# Fitting a nanobody to a phage head-tail adapter protein

How does a binder grip a surface where acidic side chains lie beside aromatic and aliphatic ones? Carboxylates are costly to take out of water without a polar partner, while nonpolar groups need a close fit. The target here, a phage head-tail adapter protein from Bacillota, presents this problem to a 118-residue nanobody.

Target sequence: MAKNNNGKIFVERETFEKNGRTFFSYFIKGVIRGKDVKVAVVPPDKGGYTVLDIVFGNEMSAELILKPYEIKDEATGRVIAGNSYAVQSVDEDGEIYECSVKPYRNSDKALLAMLVKRAA

Starting nanobody: EVQLVESGGGVVQPGRSLRLSCAASGFTISDSVMHWVRQAPGKGLEWIGNIKSTGKLRYNPSLKSLVTISRDDSTNTLYLQMNSLRAEDTAIYYCARLVSGPGLFFYWGKGTLVTVSS

Folding the sequences together gives this model.
């Protein structure tokens, strides 16, 4: 079972079945105001799903990594700042397994940001 | 140009064995971590295992008893040996090259179809 080493947020895989087929969902979990919260996340592509399958299929530890970004709008001079998220695990040989993730539902973007902010 | 070409797929009877090949060009196979991944009809991807540049092997625990990965550096070819094939092993099998860097990249072959049918 993979989890964040600071103990405030966790990256976990859950298994569910539909029509006799096994599916996996991936979650960022934590606590807000004493209540358990989970946010479903997805990687962008085949490679990201492969990374997650390696990590959770081998029961490796996984952490959520924040990658700050800034984008300058050249027309207005405005700076848009935010974070992208990645799940990262490092195996016993030092090999890094990392993939980007985003909230499955756009409506969960603010919730994920709040969860991560409270863990900082 | 990096290319990965899988071969060896086809229709096989349950209980038989099959060896898949992945011919690599445009890079030296022993300089990368090489993976086998499969996708059964209507399912997500399932990682099978990998071989590191050192030759170290790791397998999906659920498949470990059924598969063997090997590499022939002289022919730049990756292999997947599968034994005691079952209908649930029907899938498209891909080889994949992992390239480390600021972001991880997988180069994928086009896949080879294995159909296990009685």
């Amino acid at each position: 079972m993979a989890k964040n080493n600071n103990g405030k947020i966790f990256v976990e895989r859950e298994t569910f079945e539909k029509n006799g087929r096994t599916f996996f969902s991936y979650f960022i979990k934590g606590v807000i105001r004493g209540k358990d919260v989970k946010v479903a996340v997805v990687p962008p592509d085949k490679g990201g799903y492969t990374v997650l399958d390696i990590v959770f299929g081998n029961e490796m530890s996984a952490e959520l990594i924040l990658k700050p970004y800034e984008i300058k709008d050249e027309a207005t001079g405005r700076v848009i700042a935010g974070n992208s998220y990645a799940v990262q695990s490092v195996d016993e040989d030092g090999e890094i397994y990392e993939c980007s993730v985003k909230p499955y539902r756009n409506s969960d973007k603010a919730l994920l940001a709040m969860l991560v902010k409270r863990a900082a | 140009e990096v290319q990965l070409v899988e071969s060896g797929g086809g229709v096989v009877q349950p209980g038989r064995s099959l060896r898949l090949s992945c011919a690599a060009s445009g890079f030296t196979i022993s300089d990368s971590v090489m993976h086998w991944v499969r996708q059964a009809p209507g399912k997500g991807l399932e990682w099978i295992g990998n071989i590191k540049s050192t030759g170290k092997l790791r397998y999906n625990p659920s498949l470990k008893s059924l598969v063997t990965i090997s590499r022939d550096d002289s022919t730049n070819t990756l292999y997947l040996q599968m034994n005691s094939l079952r209908a649930e092993d029907t899938a498209i099998y891909y080889c994949a090259r992992l390239v480390s860097g600021p972001g991880l990249f997988f180069y994928w072959g086009k896949g080879t179809l294995v159909t296990v049918s009685s």

All structures and outcomes below come from computer predictions of the interface, and none has been measured. Residues are numbered sequentially along each chain, without an antibody numbering scheme.

In the starting model, the binder's CDR2 residues K52, K56 and R58 form salt bridges with an acidic target loop, D91 to D93. Binder N50 hydrogen bonds to Y97 on a nearby target strand, and binder L104 rests against target Y97 and E98. The binder's L45, W47, F106 and W108 cover a helical region of the target.

## V33H and K52H

Does the candidate with V33H and K52H bind more tightly or more loosely than the start?

Prediction: Far more loosely. Binder K52 in CDR2 forms salt bridges with target D91 and D93, while V33 in CDR1 only grazes target E95. The candidate cannot be placed reliably on the target. Replacing lysine with a shorter, mostly neutral histidine plausibly costs those bridges, although the mutations are not tested separately. Neither is kept.

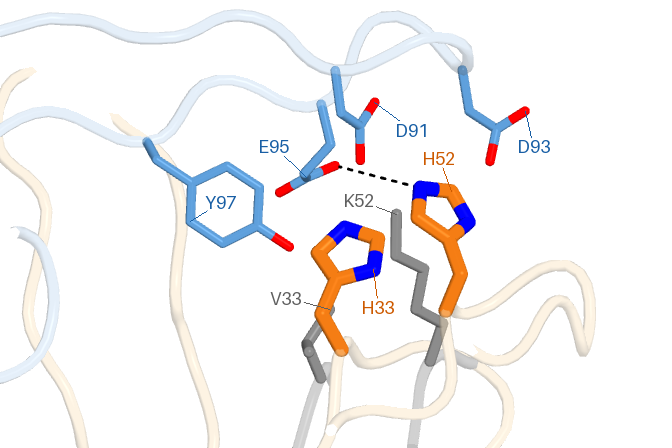
K52H and V33H, with old side chains in gray, new ones in orange, and target D91, D93, E95 and Y97 in blue. Each close-up shows one of several predicted models, with close polar atoms joined by dashes; the description keeps to bonds found in a majority of the models.

## V99E and P102Y

Do V99E and P102Y together help or hurt?

Prediction: Neither. These CDR3 positions begin without stable target contacts. Binder E99 still has none, and Y102 only brushes target K67 and E98, so both probably remain largely in water. Binder L98 settles against target Y97 without evident benefit, and the start remains the best design so far.

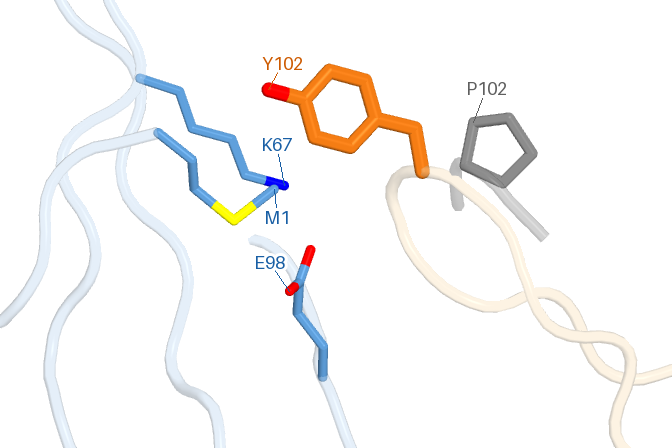
P102Y with target M1, K67 and E98.

## H35F

Does H35F raise binding?

Prediction: No, it lowers it. Binder H35 in CDR1 lightly touches target I54 and Y97. A larger ring unable to hydrogen bond may fit this spot poorly, but the candidate has no trustworthy pose to confirm that. Histidine stays.

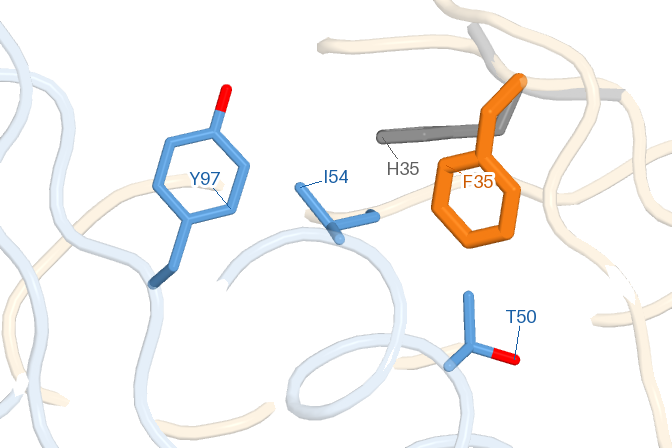
H35F with target T50, I54 and Y97.

## R58H

Would you expect R58H to destabilise the complex?

Prediction: Yes, the complex is likely destabilised. Binder R58 in CDR2 pairs with target D91 and E92, whereas the histidine candidate's placement is uncertain. At this stage the design may depend on arginine's reach and charge, and the mutation is dropped.

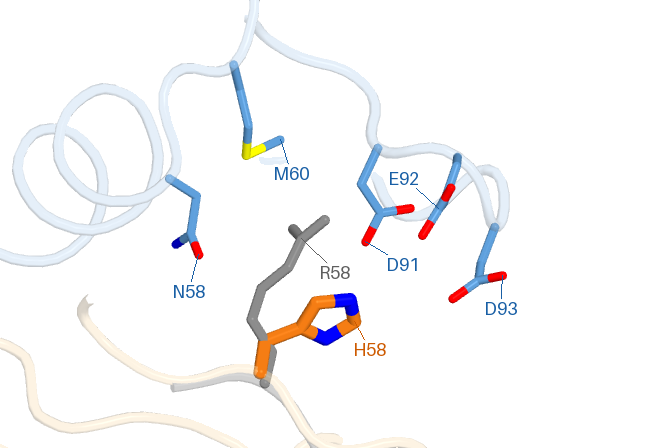
R58H with target N58, D91, E92 and D93.

## L98N and L104P

How does binding shift, if at all, with L98N and L104P?

Prediction: It shows no real shift. In CDR3, position 98 trades marginal contact with target E95 and Y97 for marginal contact with target I96. Proline at 104 lies against target E98 and C99, where leucine meets Y97 and E98. The exchanges seem to balance, and neither is carried forward.

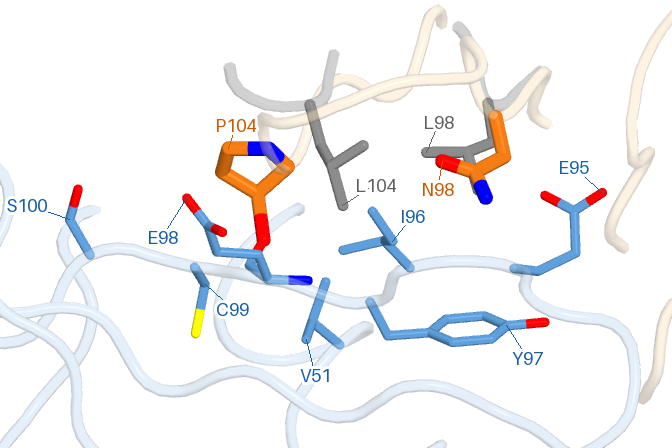
L98N and L104P with target E95, I96, Y97, E98 and C99.

## F106M

Is F106M bad news for binding?

Prediction: No, it is neutral. Binder F106 in CDR3 covers target G47 and T50 in the helical region. Methionine keeps the T50 contact, and binder L98 gains packing against target Y97. Another hydrophobic side chain apparently serves about as well, so F106 stays.

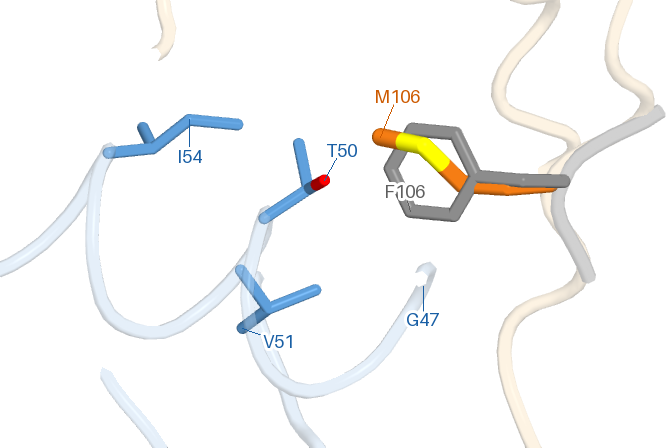
F106M with target G47, T50, V51 and I54.

## R58N

Is the R58N candidate a tighter or a looser binder than the best design so far?

Prediction: Much looser. Short, neutral asparagine cannot reproduce arginine's salt bridges to target D91 and E92, and no dependable pose emerges. As with histidine, losing those bridges with nothing in return is a plausible cause. The starting design stands.

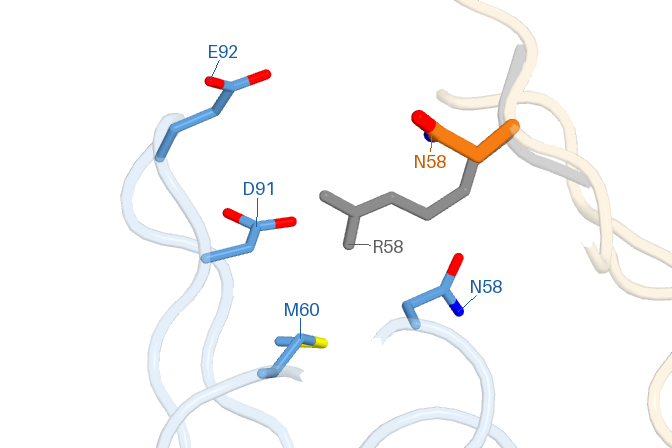
Binder R58N with target N58, M60, D91 and E92.

## Y59H

Does Y59H help or hurt?

Prediction: Neither. Either ring at this CDR2 position only skims target N58, so there is probably little to gain or lose. Tyrosine is retained.

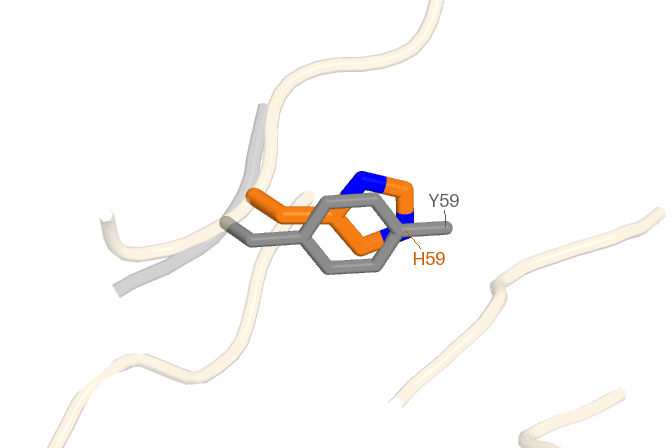
Y59H, with no target residue near enough to be drawn.

## L98H

Does L98H raise binding?

Prediction: It does. Leucine at this CDR3 position hardly reaches target E95 and Y97, whereas histidine sits against the Y97 ring. Binder V33 also gains packing against target E95, and binder S100 hydrogen bonds to that glutamate. A flat, polar ring plausibly suits a spot bordered by a tyrosine and a carboxylate. This candidate becomes the best design so far.

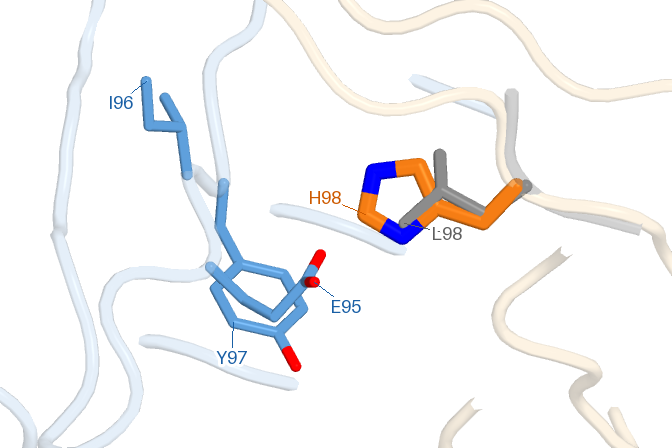
L98H with target E95, I96 and Y97.

## V33N

Would you expect adding V33N to destabilise the complex?

Prediction: No, the complex is likely stabilised. Valine in CDR1 can only lean on target E95. Asparagine keeps that contact and hydrogen bonds to target E95 and Y97, which probably explains the gain.

Its neighbours adjust too. Binder H35 now packs against target Y97 and H98 hydrogen bonds to target E95. Binder S100 exchanges its hydrogen bond to that glutamate for packing, and N50 loses its bond to target Y97. V33N is carried forward with L98H.

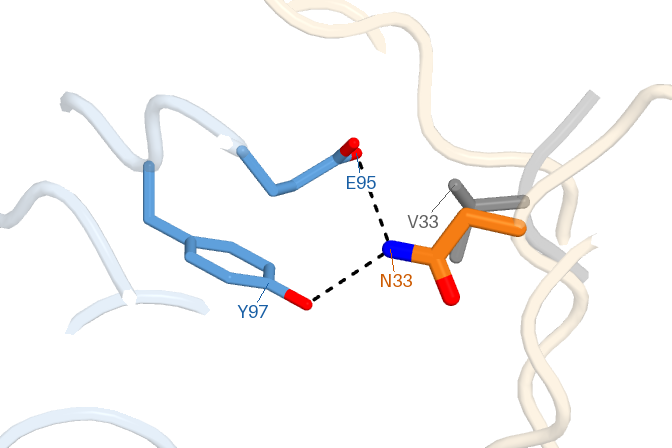
V33N with target E95 and Y97.

## S100M

How does binding shift, if at all, with S100M?

Prediction: It stays about level. Binder S100 in CDR3 touches target E95 and hydrogen bonds to the backbone of target I96. Methionine packs against both, perhaps offsetting the loss of that bond and of contacts made by binder G103 and L104. Serine stays.

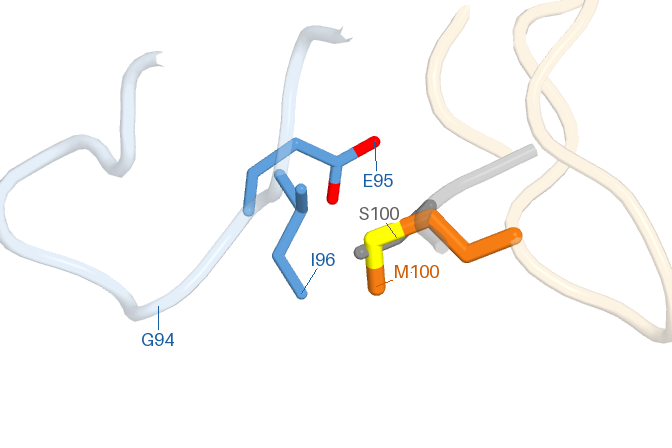
Binder S100M with target G94, E95 and I96.

## H98F

Is H98F bad news for binding?

Prediction: Yes, binding suffers. Phenylalanine preserves the packing against target E95 and Y97 but cannot make histidine's hydrogen bond to E95. Binder H35 also loses contact with target Y97, and binder S100 its bond to target I96. A new salt bridge from K52 to target E95 does not make up the difference. A ring alone seems insufficient, and H98 is kept.

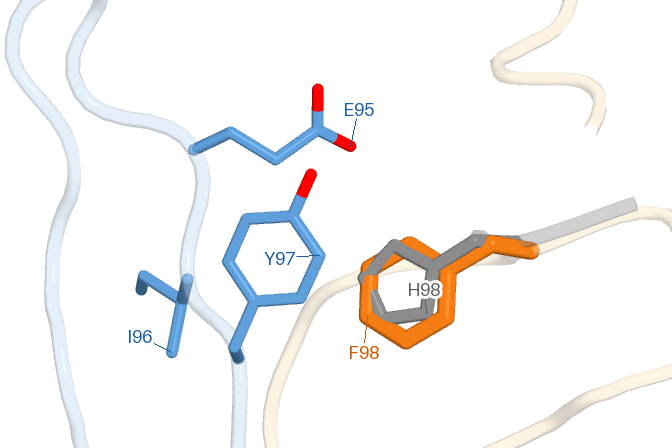
H98F with target E95, I96 and Y97.

## G103S

Does G103S give a tighter or a looser binder than the best design so far?

Prediction: Neither, as expected affinity is about the same. The backbone of G103 in CDR3 hydrogen bonds to target E98, while serine holds no lasting contact. Binder L104 moves from target G47 and G48 onto E98, possibly compensating. The mutation is not kept.

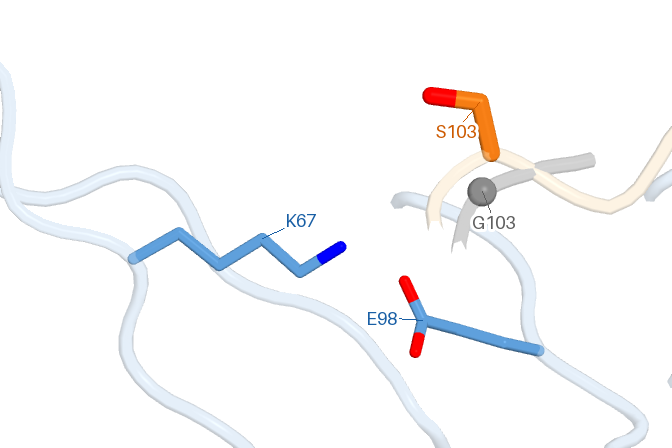
G103S with target K67 and E98.

## N50M

Does N50M help or hurt?

Prediction: It hurts. Both side chains at this CDR2 position only graze target Y97, so the cause looks indirect. Binder N33 loses its hydrogen bond to target Y97 and its packing against target E95, and H35 parts from that tyrosine, although binder S100 regains a bond to the glutamate. The longer methionine may disturb its CDR1 neighbours. N50 stays.

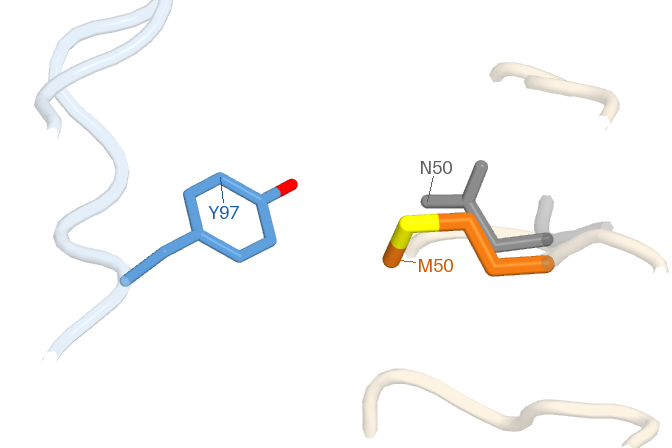
N50M with target Y97.

## N33R and H35M

Do N33R and H35M together raise binding?

Prediction: No, they lower it sharply. In CDR1, arginine forms a salt bridge with target E95 and, like asparagine, hydrogen bonds to target Y97. Methionine meets target I54 in place of histidine's contact with Y97. However, binder H98 and S100 both lose their hold on target E95. Bulky arginine may displace them, but the contacts do not fully explain so large a drop or say which mutation is responsible. Both are dropped.

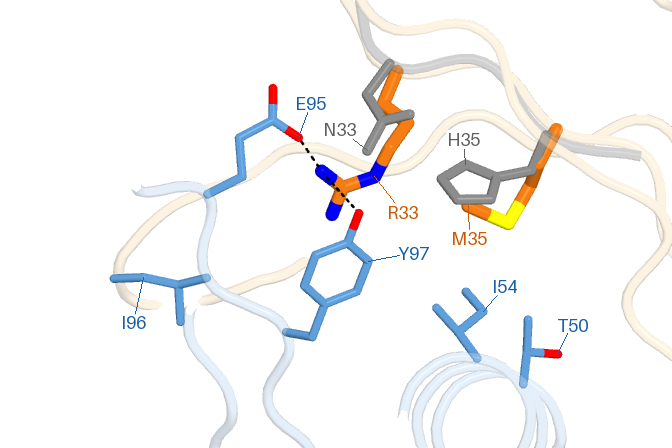
N33R and H35M with target I54, E95 and Y97.

## G103Y

Would you expect G103Y to destabilise the complex?

Prediction: No, stability likely stays the same. Like serine, tyrosine gives up the backbone bond to target E98 and finds no steady partner. Binder L104 leaves target G47 and G48 for I96 and E98, again suggesting an adaptable stretch of CDR3. Glycine remains.

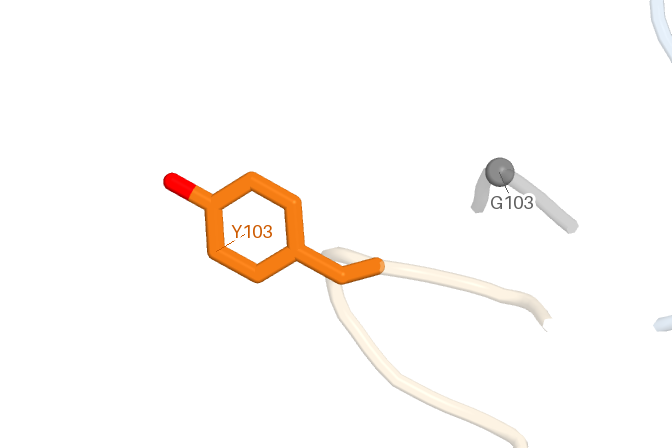
G103Y, with the old binder laid onto the new pose and no target residue near enough to be drawn.

## R58I and L104S

How does binding shift, if at all, with R58I and L104S?

Prediction: It shifts upward. Isoleucine in CDR2 gives up arginine's salt bridge to target E92 and barely reaches target N58. In CDR3, serine replaces leucine's packing against target G47, G48 and C99 with a hydrogen bond to the backbone of target E98. Binder G101 gains a backbone-to-backbone bond with target I96, while binder K43 and F106 reach target T22 and V51, respectively.

Closer pairing of CDR3 with the target strand may outweigh the lost bridge, or R58 may matter less with N33 and H98 present. Neither mutation can be credited alone, and both enter the best design so far.

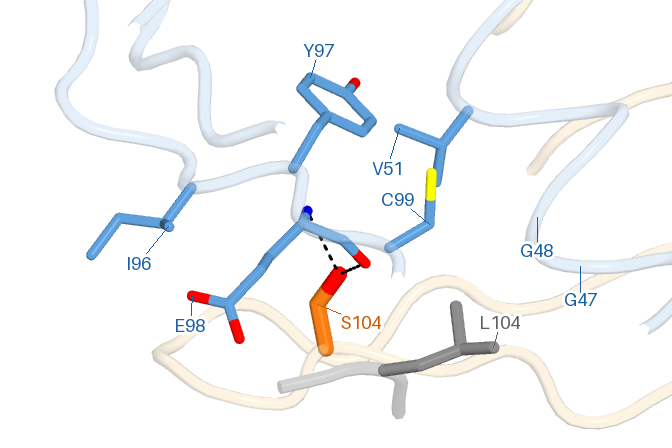
L104S with target G47, G48, I96, E98 and C99.

## H98Y

Is H98Y bad news for binding?

Prediction: Yes, binding weakens. Tyrosine still lies against target Y97, but hydrogen bonds to the backbone of target I96 and E98 instead of to E95. Binder S100, G101 and G103 lose their own bonds to that strand, suggesting that the longer side chain displaces the loop. Histidine stays.

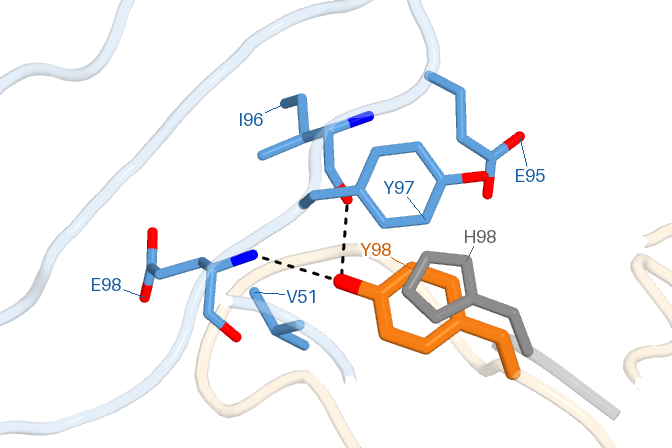
H98Y with target E95, I96, Y97 and E98.

## K56T

Is the K56T candidate a tighter or a looser binder than the best design so far?

Prediction: Neither, as expected affinity roughly matches. Binder K56 in CDR2 forms salt bridges with target E92 and D93, while threonine has no persistent contact. Exposed bridges can be worth little, and new packing of binder F106 against target I54 may compensate. The mutation is not kept.

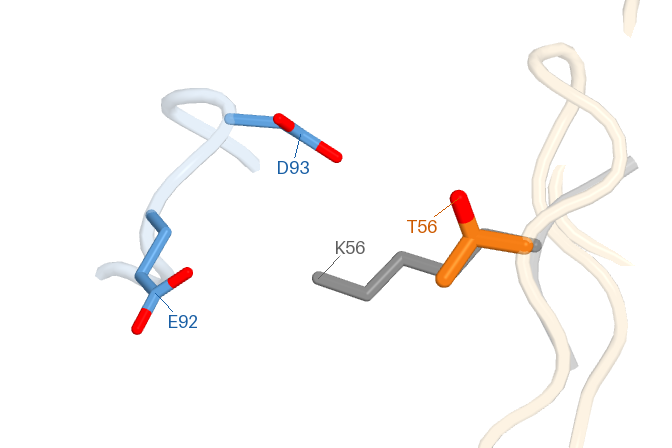
K56T with target E92 and D93.

## V33N, R58I, L98H and L104S together

The best design overall carries these four mutations. It is predicted to bind far better than the start, and its interface is modelled with confidence.

Final nanobody: EVQLVESGGGVVQPGRSLRLSCAASGFTISDSNMHWVRQAPGKGLEWIGNIKSTGKLIYNPSLKSLVTISRDDSTNTLYLQMNSLRAEDTAIYYCARHVSGPGSFFYWGKGTLVTVSS

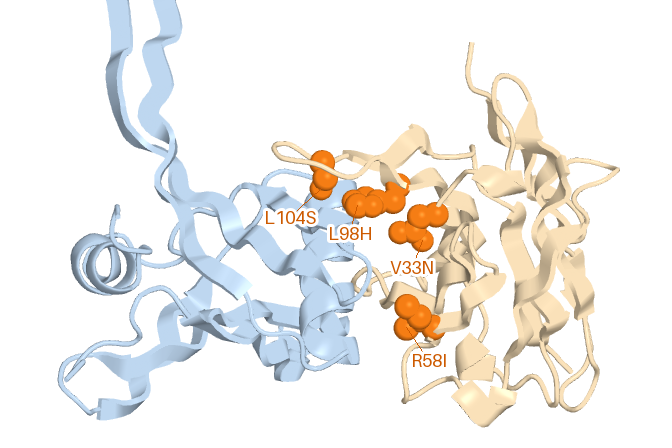
The whole final complex, with the target in pale blue, the binder in pale orange and the side chains that differ from the start as orange spheres.

## What this target wants from a binder

The predictions favor compact polar side chains around target E95 and Y97: asparagine at binder position 33 for hydrogen bonding, histidine at 35 for packing, and histidine at 98 for both. They also favor a CDR3 that hydrogen bonds along target I96 and E98, here through binder S100, G101, G103 and S104. Binder K52 supplies positive charge to the acidic loop, while hydrophobic L45, W47, F106 and W108 cover the helical region, though of those four only F106 is varied.

Binder positions 56, 59, 100, 103 and 106 tolerate the replacements tried. The predictions disfavor larger rings at 35 or 98, methionine at 50, and the pairs V33H with K52H and N33R with H35M. Histidine or asparagine at 58 is costly in the starting design, yet isoleucine is favored later alongside L104S, so a salt bridge is best judged together with the interface around it.